# Fitting a minibinder to a Panacea domain

How can a small helical protein suit a surface where aromatic rings and aliphatic side chains lie among charged and polar groups? Covering nonpolar atoms releases water favourably, while burying a polar group is costly unless it finds a partner. The antitoxin SocA-like Panacea domain-containing protein from a Methylibium bacterium poses this problem for a 63-residue minibinder.

Target sequence: MTPSEWLVLAVDLAHPRSLQPVQLQKCLFLLDRKLSPQQKGVTQIYAFTPYDYGPFDSAIYTDAEVLARSGQLEIYKPQGQSYKHYKISADGRRLADQIAHKLDPAVVEYARSIVKWTQGLSFNQLVSAVYKEFPDMKVNSVFRG

Starting binder: VPPPRELRDFEAQRREDGDRDNRAELEAFLREKIAEYEKASGGARAHIGDVIEQIRDVLRAMQ

Computed backbone of the complex, before any changes:
């Protein structure tokens, strides 16, 4: 497994919905922290550091742009919104299926539940929930509950 | 140095989706996970239990 393979898989597990920017960052952070290296198949998923709204790695967005250019993701701004969404493409669905075969099915189902949980939360709810479980990530926060 | 552009998307998202009346959606998700928990065993049951606890914590904070 590589971090970009986890990115593709996470966006696929969100299907049929897209991921919002904070949801993409936080779901990958949660997968990195909640899975062992053996379960996730890699030493770490990205390199999260505490930033204005908690754990963040800009490499996630760089990889998403590369994947979109290769046709594996769709990056778009829905009408009436000022921020990007990240959605799996048809080709990305097939790639994600191949990636999922590298993992224990139980790990894939846990990852799906984590992704679906992040999608159900508002920005404030998600950031607050991450800080509650991982207070070390709050050190640079501009967020006040 | 972190890129400022990605922070603009976070700021826009916070402004446009910072607070949401999603209690009913969260309660439906909780019921789904409780049903899965009752059918599960071993490590899968522990995983679902973690998700249930996270949902309950969010619902509790919405009071």
């Amino acid at each position: 497994m590589t971090p970009s393979e986890w990115l593709v898989l996470a966006v696929d597990l969100a299907h049929p919905r897209s991921l919002q920017p904070v949801q993409l960052q936080k779901c990958l952070f949660l997968l990195d922290r909640k899975l062992s290296p053996q379960q996730k198949g890699v030493t770490q998923i990205y390199a999260f550091t505490p930033y204005d709204y908690g754990p963040f790695d800009s490499a996630i967005y760089t990889d998403a742009e590369v994947l979109a250019r290769s046709g594996q993701l769709e990056i778009y701004k829905p009408q009436g919104q000022s921020y990007k969404h990240y959605k799996i493409s048809a080709d990305g669905r097939r790639l994600a299926d191949q990636i999922a075969h590298k993992l224990d099915p139980a790990v894939v189902e846990y990852a799906r539940s984590i992704v679906k949980w992040t999608q159900g939360l508002s920005f404030n709810q998600l950031v607050s929930a991450v800080y509650k479980e991982f207070p070390d990530m709050k050190v640079n926060s501009v967020f006040r509950g | 140095v972190p890129p400022p552009r990605e922070l603009r998307d976070f700021e826009a998202q916070r402004r446009e989706d910072g607070d949401r009346d999603n209690r009913a959606e969260l309660e439906a998700f909780l019921r789904e996970k409780i049903a899965e928990y009752e059918k599960a065993s071993g490590g899968a049951r522990a995983h679902i239990g973690d998700v249930i606890e996270q949902i309950r914590d969010v619902l509790r904070a919405m009071q």

The structures and binding effects described here are a computer model's informed estimates, and none has been measured. Each round makes one mutation in the reference, the best binder so far, beginning with the starting design.

## Round 1: L26T

Q: Binder L26, in helix 2, rests against target L121. Would you expect L26T to help the binder engage the target?

A: No, it is predicted to hinder engagement severely, and L26 stays. The mutant cannot be placed on the target with confidence. Threonine is shorter and partly polar, so it probably fails to supply the nonpolar packing needed here.

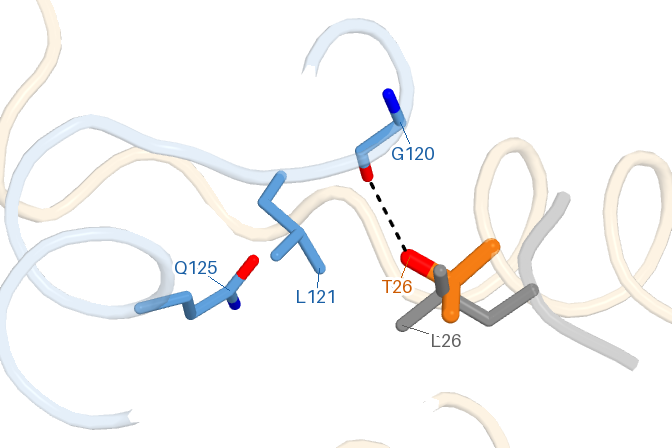
L26T is shown with the old side chain in gray, the new one in orange, and target G120, L121 and Q125 in blue. Only one of the repeated predictions is pictured each time, with dashes for its possible hydrogen bonds; some don't hold up in repeat predictions, and the text doesn't count them.

## Round 2: A12W

Q: Binder A12, in helix 1, touches target Y83. Does A12W favour or disfavour binding?

A: It disfavours predicted binding and is dropped. Tryptophan touches target S82 as well as Y83, but its bulk may be awkward beside this loop. Extra contact need not mean a better fit.

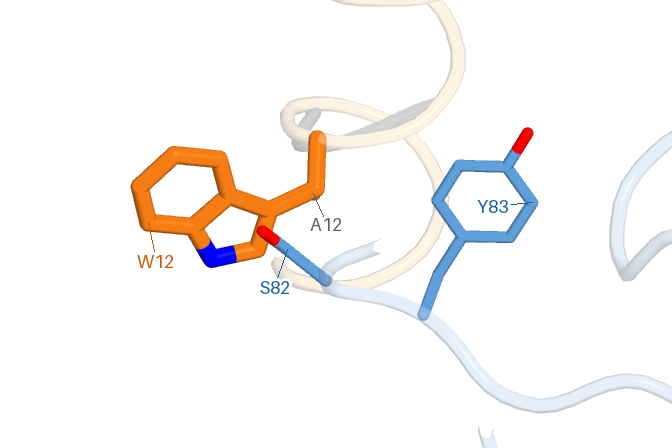
A12W is shown beside target S82 and Y83.

## Round 3: H47L

Q: Binder H47, in helix 3, lies against target Y110. Is the binder worse than the reference after H47L?

A: No, it is predicted to bind better, and H47L enters the reference. Leucine keeps target Y110 and adds A106 and V107. This largely nonpolar patch probably suits an aliphatic chain better than a polar ring. Contacts also shift at binder D17, and G18 loses backbone hydrogen bonds.

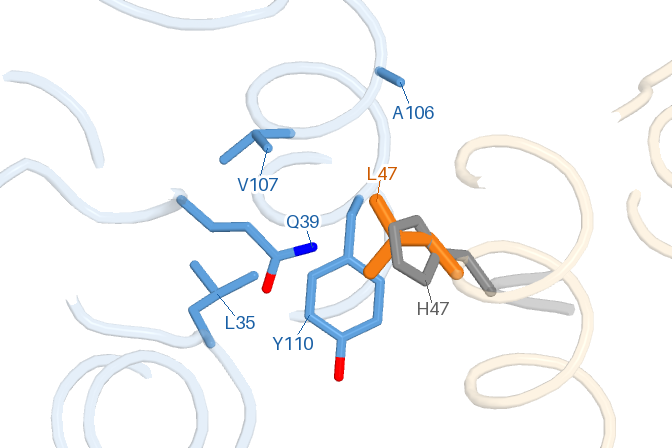
H47L is shown with target residues including A106, V107 and Y110.

## Round 4: E32Y

Q: In the reference, binder E32 in helix 2 forms a salt bridge with target K116. Would you expect E32Y to help engagement?

A: No, predicted engagement seems unaffected, and E32 stays. Tyrosine finds no lasting target contact, which suggests that the salt bridge contributes little.

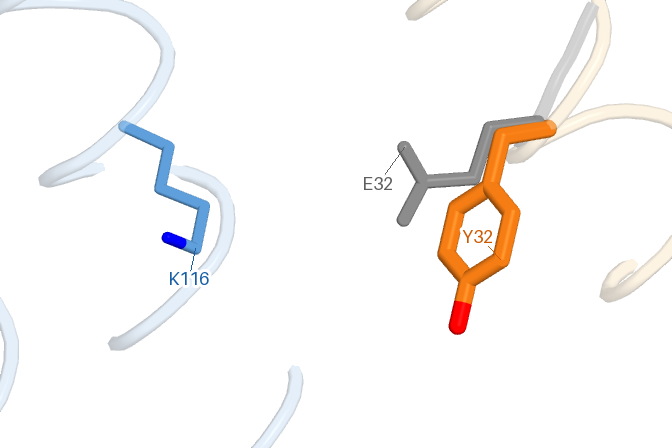
E32Y is shown beside target K116.

## Round 5: E32Q

Q: E32Q removes the charge that binder E32 pairs with target K116, while keeping a similar shape. Does this favour or disfavour binding?

A: It does neither in the prediction and is not kept. Glutamine hydrogen-bonds to K116, but since tyrosine manages without a contact, this bond is probably dispensable too.

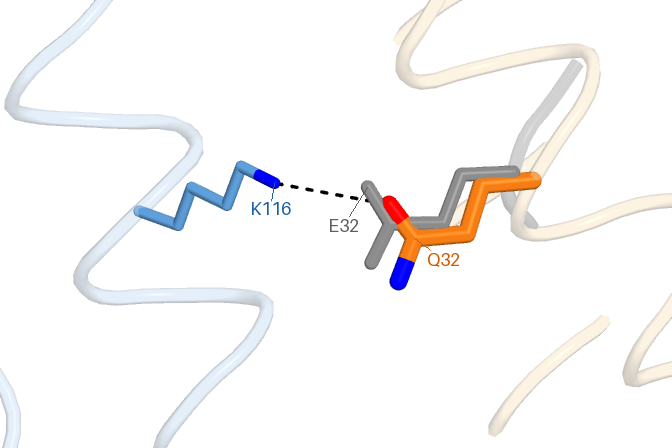
E32Q is shown beside target K116.

## Round 6: R14H

Q: Binder R14, in helix 1, lies against target Y53, F123 and F143. Is the binder worse after R14H?

A: No, it is predicted to bind about the same, and R14 stays. Histidine meets the same rings and hydrogen-bonds to target N124, while binder Q54 loses touch with target K34. Arginine and histidine both end in flat groups, which may serve equally against aromatic rings.

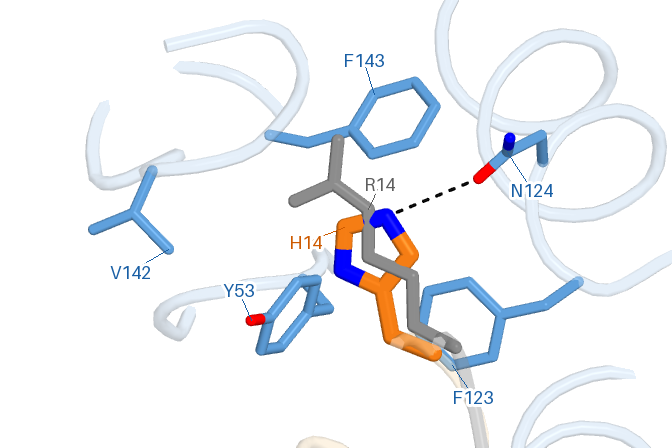
R14H is shown with target residues including Y53, F123, N124 and F143.

## Round 7: L47Y

Q: Binder L47, in helix 3, covers target A106, V107 and Y110. Would you expect L47Y to help engagement?

A: No, it is predicted to hinder engagement greatly, so L47 stays. Tyrosine keeps target A106 and Y110 and hydrogen-bonds to Q39, but loses V107. Other contacts shift too: binder D50 stops packing against target K34, and salt bridges appear elsewhere. With histidine also inferior to leucine, rigid rings bearing polar groups seem a poorer match for this patch.

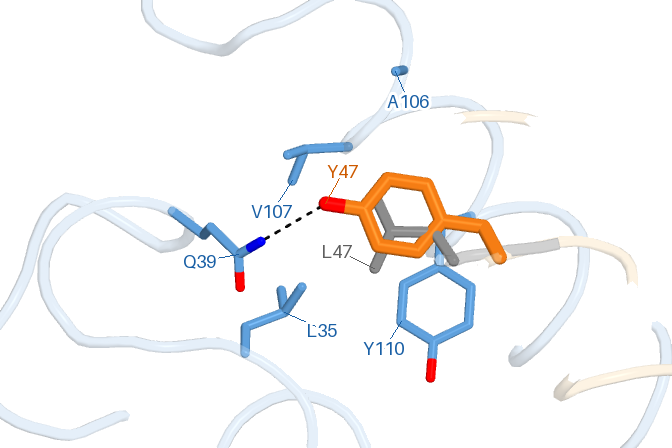
L47Y is shown with target residues including Q39, A106, V107 and Y110.

## Round 8: Q54L

Q: Binder Q54, in helix 3, touches target K34 and W117, and its backbone hydrogen-bonds to W117. Does Q54L favour or disfavour binding?

A: It favours predicted binding and joins H47L in the reference. Leucine keeps the same contacts, and binder D57 gains a salt bridge with target K132. The likely benefit is a nonpolar side chain, in place of an amide, against the tryptophan ring and the hydrocarbon stem of lysine.

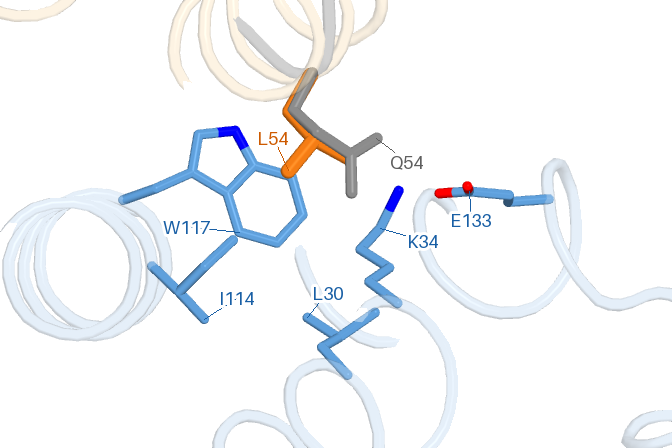
Q54L is shown with target residues including K34, I114 and W117.

## Round 9: D9F

Q: Binder D9, in helix 1, contacts target P21 and Y83. Is the binder worse than the reference after D9F?

A: No, modelled binding is about the same, and D9 stays. Phenylalanine keeps Y83 but loses P21. Nonpolar bulk apparently offers no net advantage here.

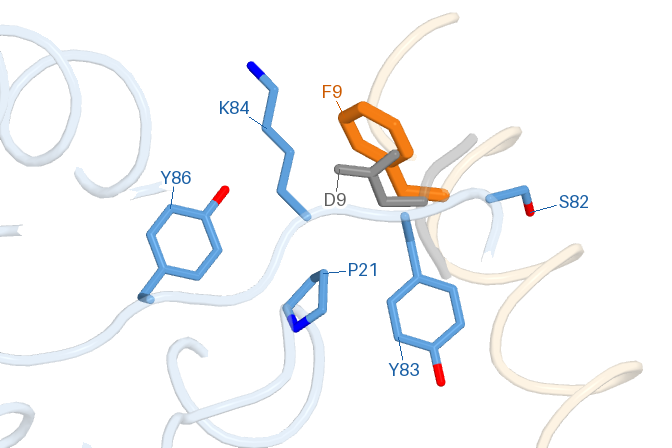
D9F is shown with target residues including P21 and Y83.

## Round 10: E32Q

Q: With Q54L now present, binder E32 still pairs with target K116. Would you expect E32Q to help in this setting?

A: No, predicted engagement again seems unaffected, and E32 stays. A hydrogen bond to K116 replaces the salt bridge, further suggesting that the charge is optional.

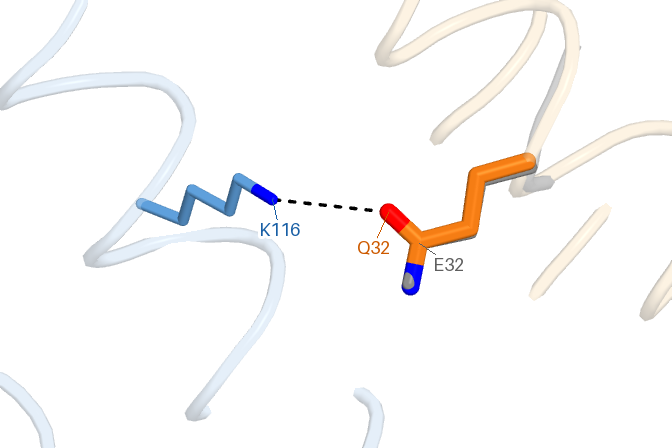
E32Q is shown with target K116.

## Round 11: D17N

Q: Binder loop residue D17 touches target S122 and F123 and hydrogen-bonds to the F123 backbone. Does D17N favour or disfavour binding?

A: It is predicted to do neither and is set aside. Asparagine makes a backbone-to-backbone hydrogen bond with F123 and also bonds to target Q20, which binder Q13 releases. The exchanged bonds may roughly cancel.

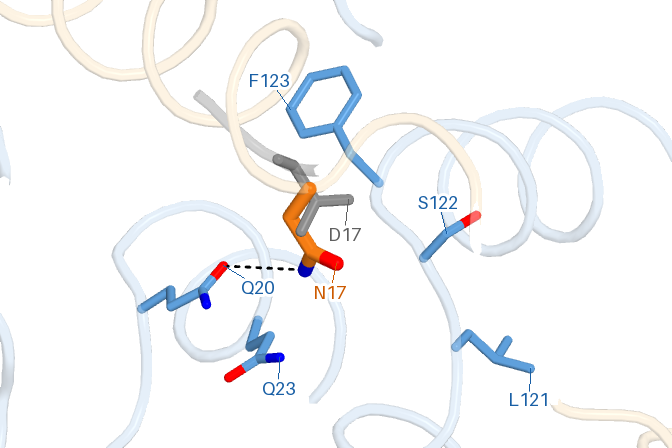
D17N is shown with target residues including Q20, S122 and F123.

## Round 12: P4L

Q: Binder P4, in the loop before helix 1, rests on target Y51. Is the binder worse after P4L?

A: No, it is expected to bind about as well, and P4 stays. Leucine makes no consistent target contact, so the proline's contact probably matters little.

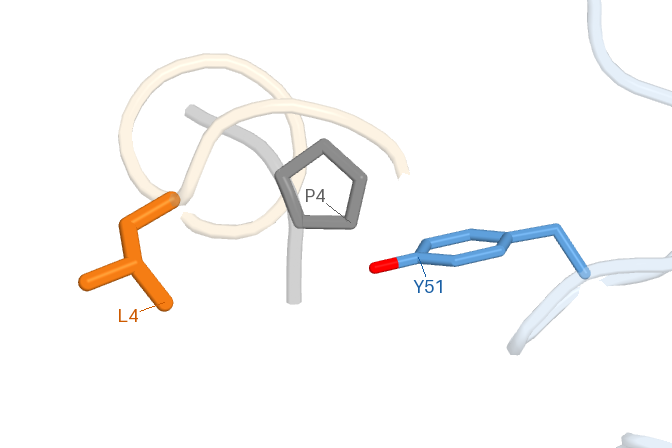
P4L is shown beside target Y51.

## Round 13: D9Y

Q: Binder D9 sits against target P21 and Y83. Would you expect D9Y to help engagement?

A: No, computed engagement hardly changes, and D9 stays. Tyrosine keeps both contacts and reaches target K84. As with phenylalanine, a ring seems tolerated without being useful.

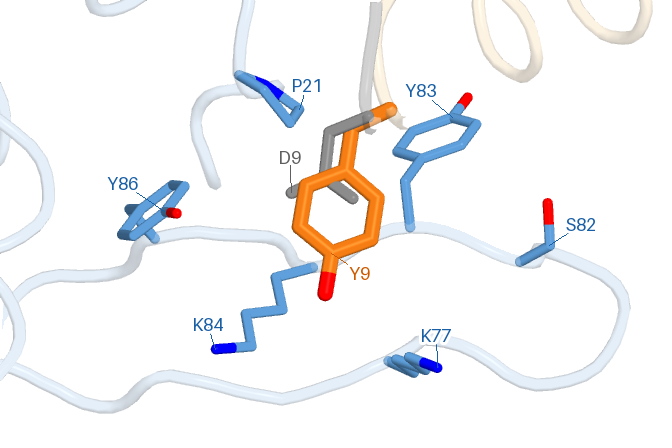
D9Y is shown with target residues including P21, Y83 and K84.

## Round 14: R20A

Q: Binder loop residue R20 touches target S122, hydrogen-bonds to the backbone of target Q119, and lies near the like charge of target R17. Does R20A favour or disfavour binding?

A: It does neither in the model, and R20 stays. Alanine only grazes target S122 and Q125, while binder Q13 trades target Q20 for P21. Relief from repulsion may offset the lost contacts, or both may be minor.

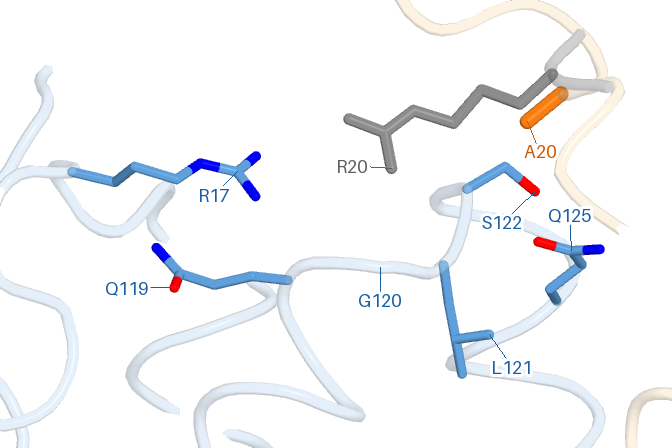
R20A is shown with target residues including R17, Q119, S122 and Q125.

## Round 15: L7S

Q: Binder L7, in helix 1, leans on target Y51 and F56. Is the binder worse after L7S?

A: No, predicted binding is about the same, and L7 stays. Serine has no persistent target contact, so this nonpolar packing near the start of the helix appears dispensable.

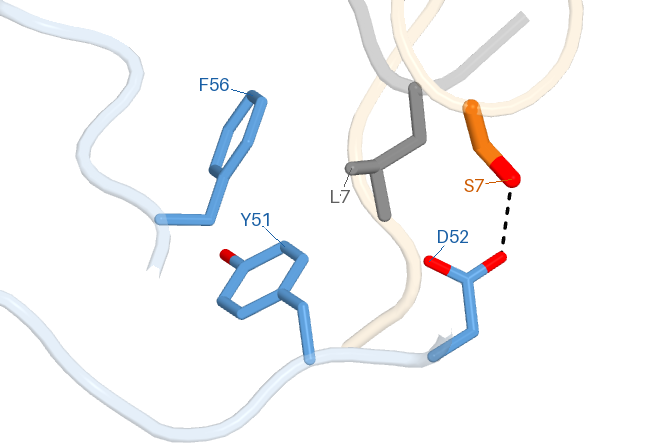
L7S is shown with target Y51, D52 and F56.

## Round 16: L54M

Q: Binder L54 touches target K34 and W117, with a backbone hydrogen bond to W117. Would you expect L54M to help engagement?

A: No, modelled engagement seems unaffected, and L54 stays. Methionine preserves these contacts and reaches target I114. Binder D57 loses its salt bridge with target K132, and binder Q13 trades target Q20 for P21. Either nonpolar chain seems to suit this site.

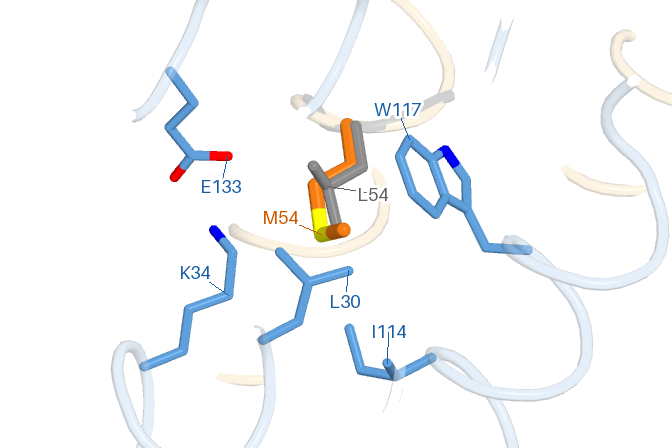
L54M is shown with target residues including K34, I114 and W117.

## Round 17: K33N

Q: Binder K33, in helix 2, hydrogen-bonds to target S113. Does K33N favour or disfavour binding?

A: It is expected to do neither and is not kept. The shorter asparagine scarcely reaches S113. The original bond may be worth little because water can replace it.

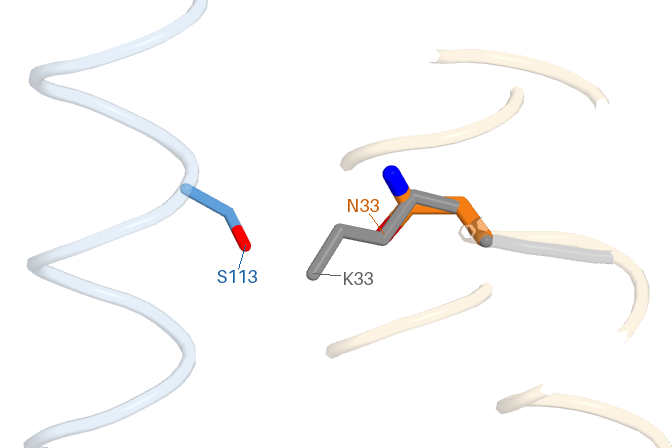
K33N is shown beside target S113.

## Round 18: R20K

Q: Binder R20 contacts target S122 and the Q119 backbone, close to target R17. Is the binder worse after R20K, which keeps the positive charge?

A: No, it is expected to bind about the same, and R20 stays. Lysine hydrogen-bonds to the backbones of target Q119 and L121 and lies against L121 and S122. These added contacts apparently bring no net gain.

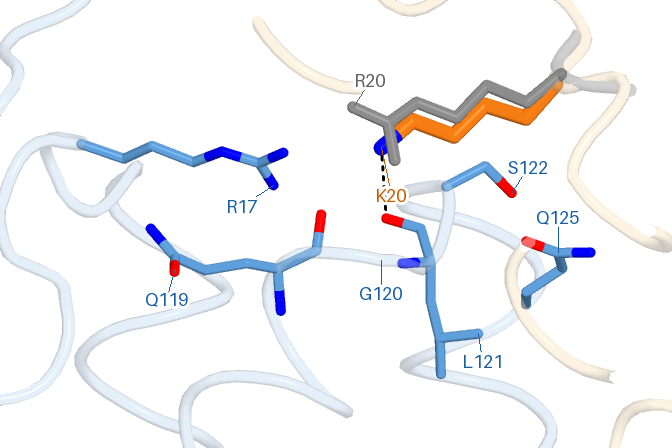
R20K is shown with target residues including Q119, L121 and S122.

## Round 19: R20D

Q: R20D reverses the charge of binder R20, which contacts target Q119 and S122 near the positive R17. Would you expect it to help engagement?

A: No, predicted engagement seems unaffected, and R20 stays. Aspartate hydrogen-bonds to target S122 and touches Q125. With arginine, alanine, lysine and aspartate all comparable, neither size nor charge appears decisive here.

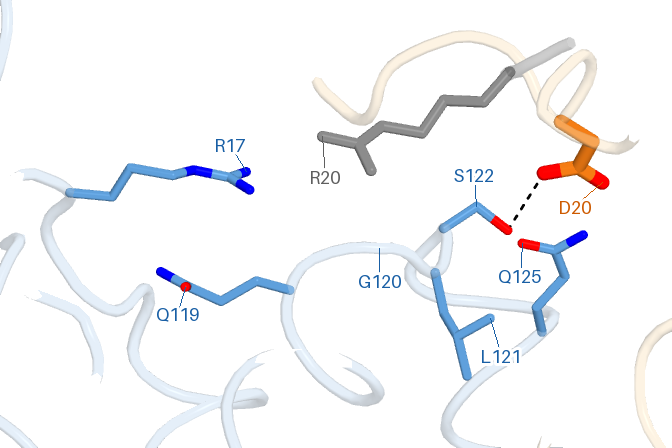
R20D is shown with target residues including R17, S122 and Q125.

## What the target wants from a binder

The best design carries H47L and Q54L. It is predicted to bind far better than the starting design, and its interface is modelled with confidence.

Final binder: VPPPRELRDFEAQRREDGDRDNRAELEAFLREKIAEYEKASGGARALIGDVIELIRDVLRAMQ

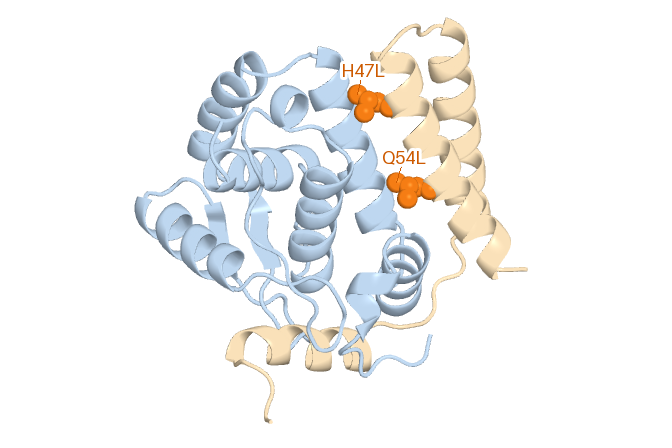
The final complex is shown with the target in pale blue, the binder in pale orange, and the side chains from H47L and Q54L as orange spheres.

The predictions favour well-fitted nonpolar side chains at binder positions 26, 47 and 54. Position 26 prefers leucine to threonine against target L121. Position 47 prefers leucine to histidine or tyrosine against target A106, V107 and Y110. Position 54 prefers leucine to glutamine against target K34 and W117, with methionine doing about as well as leucine.

The modelled interface also includes binder F10 among target Y53, F56 and F123, binder F29 and V58 against target W117, and binder D50 bonded to target K34 and Y110. These positions are never mutated, so their preferences remain untested. Binder positions 4, 7, 9, 14, 17, 20, 32 and 33 tolerate the single mutations tried without benefiting from them.

On these predictions, the things to avoid are a small polar residue at binder position 26, a ring bearing polar groups at 47, and tryptophan's bulk at 12. Matching nonpolar side chains to the target's helical patches is favoured over simply adding contacts or hydrogen bonds.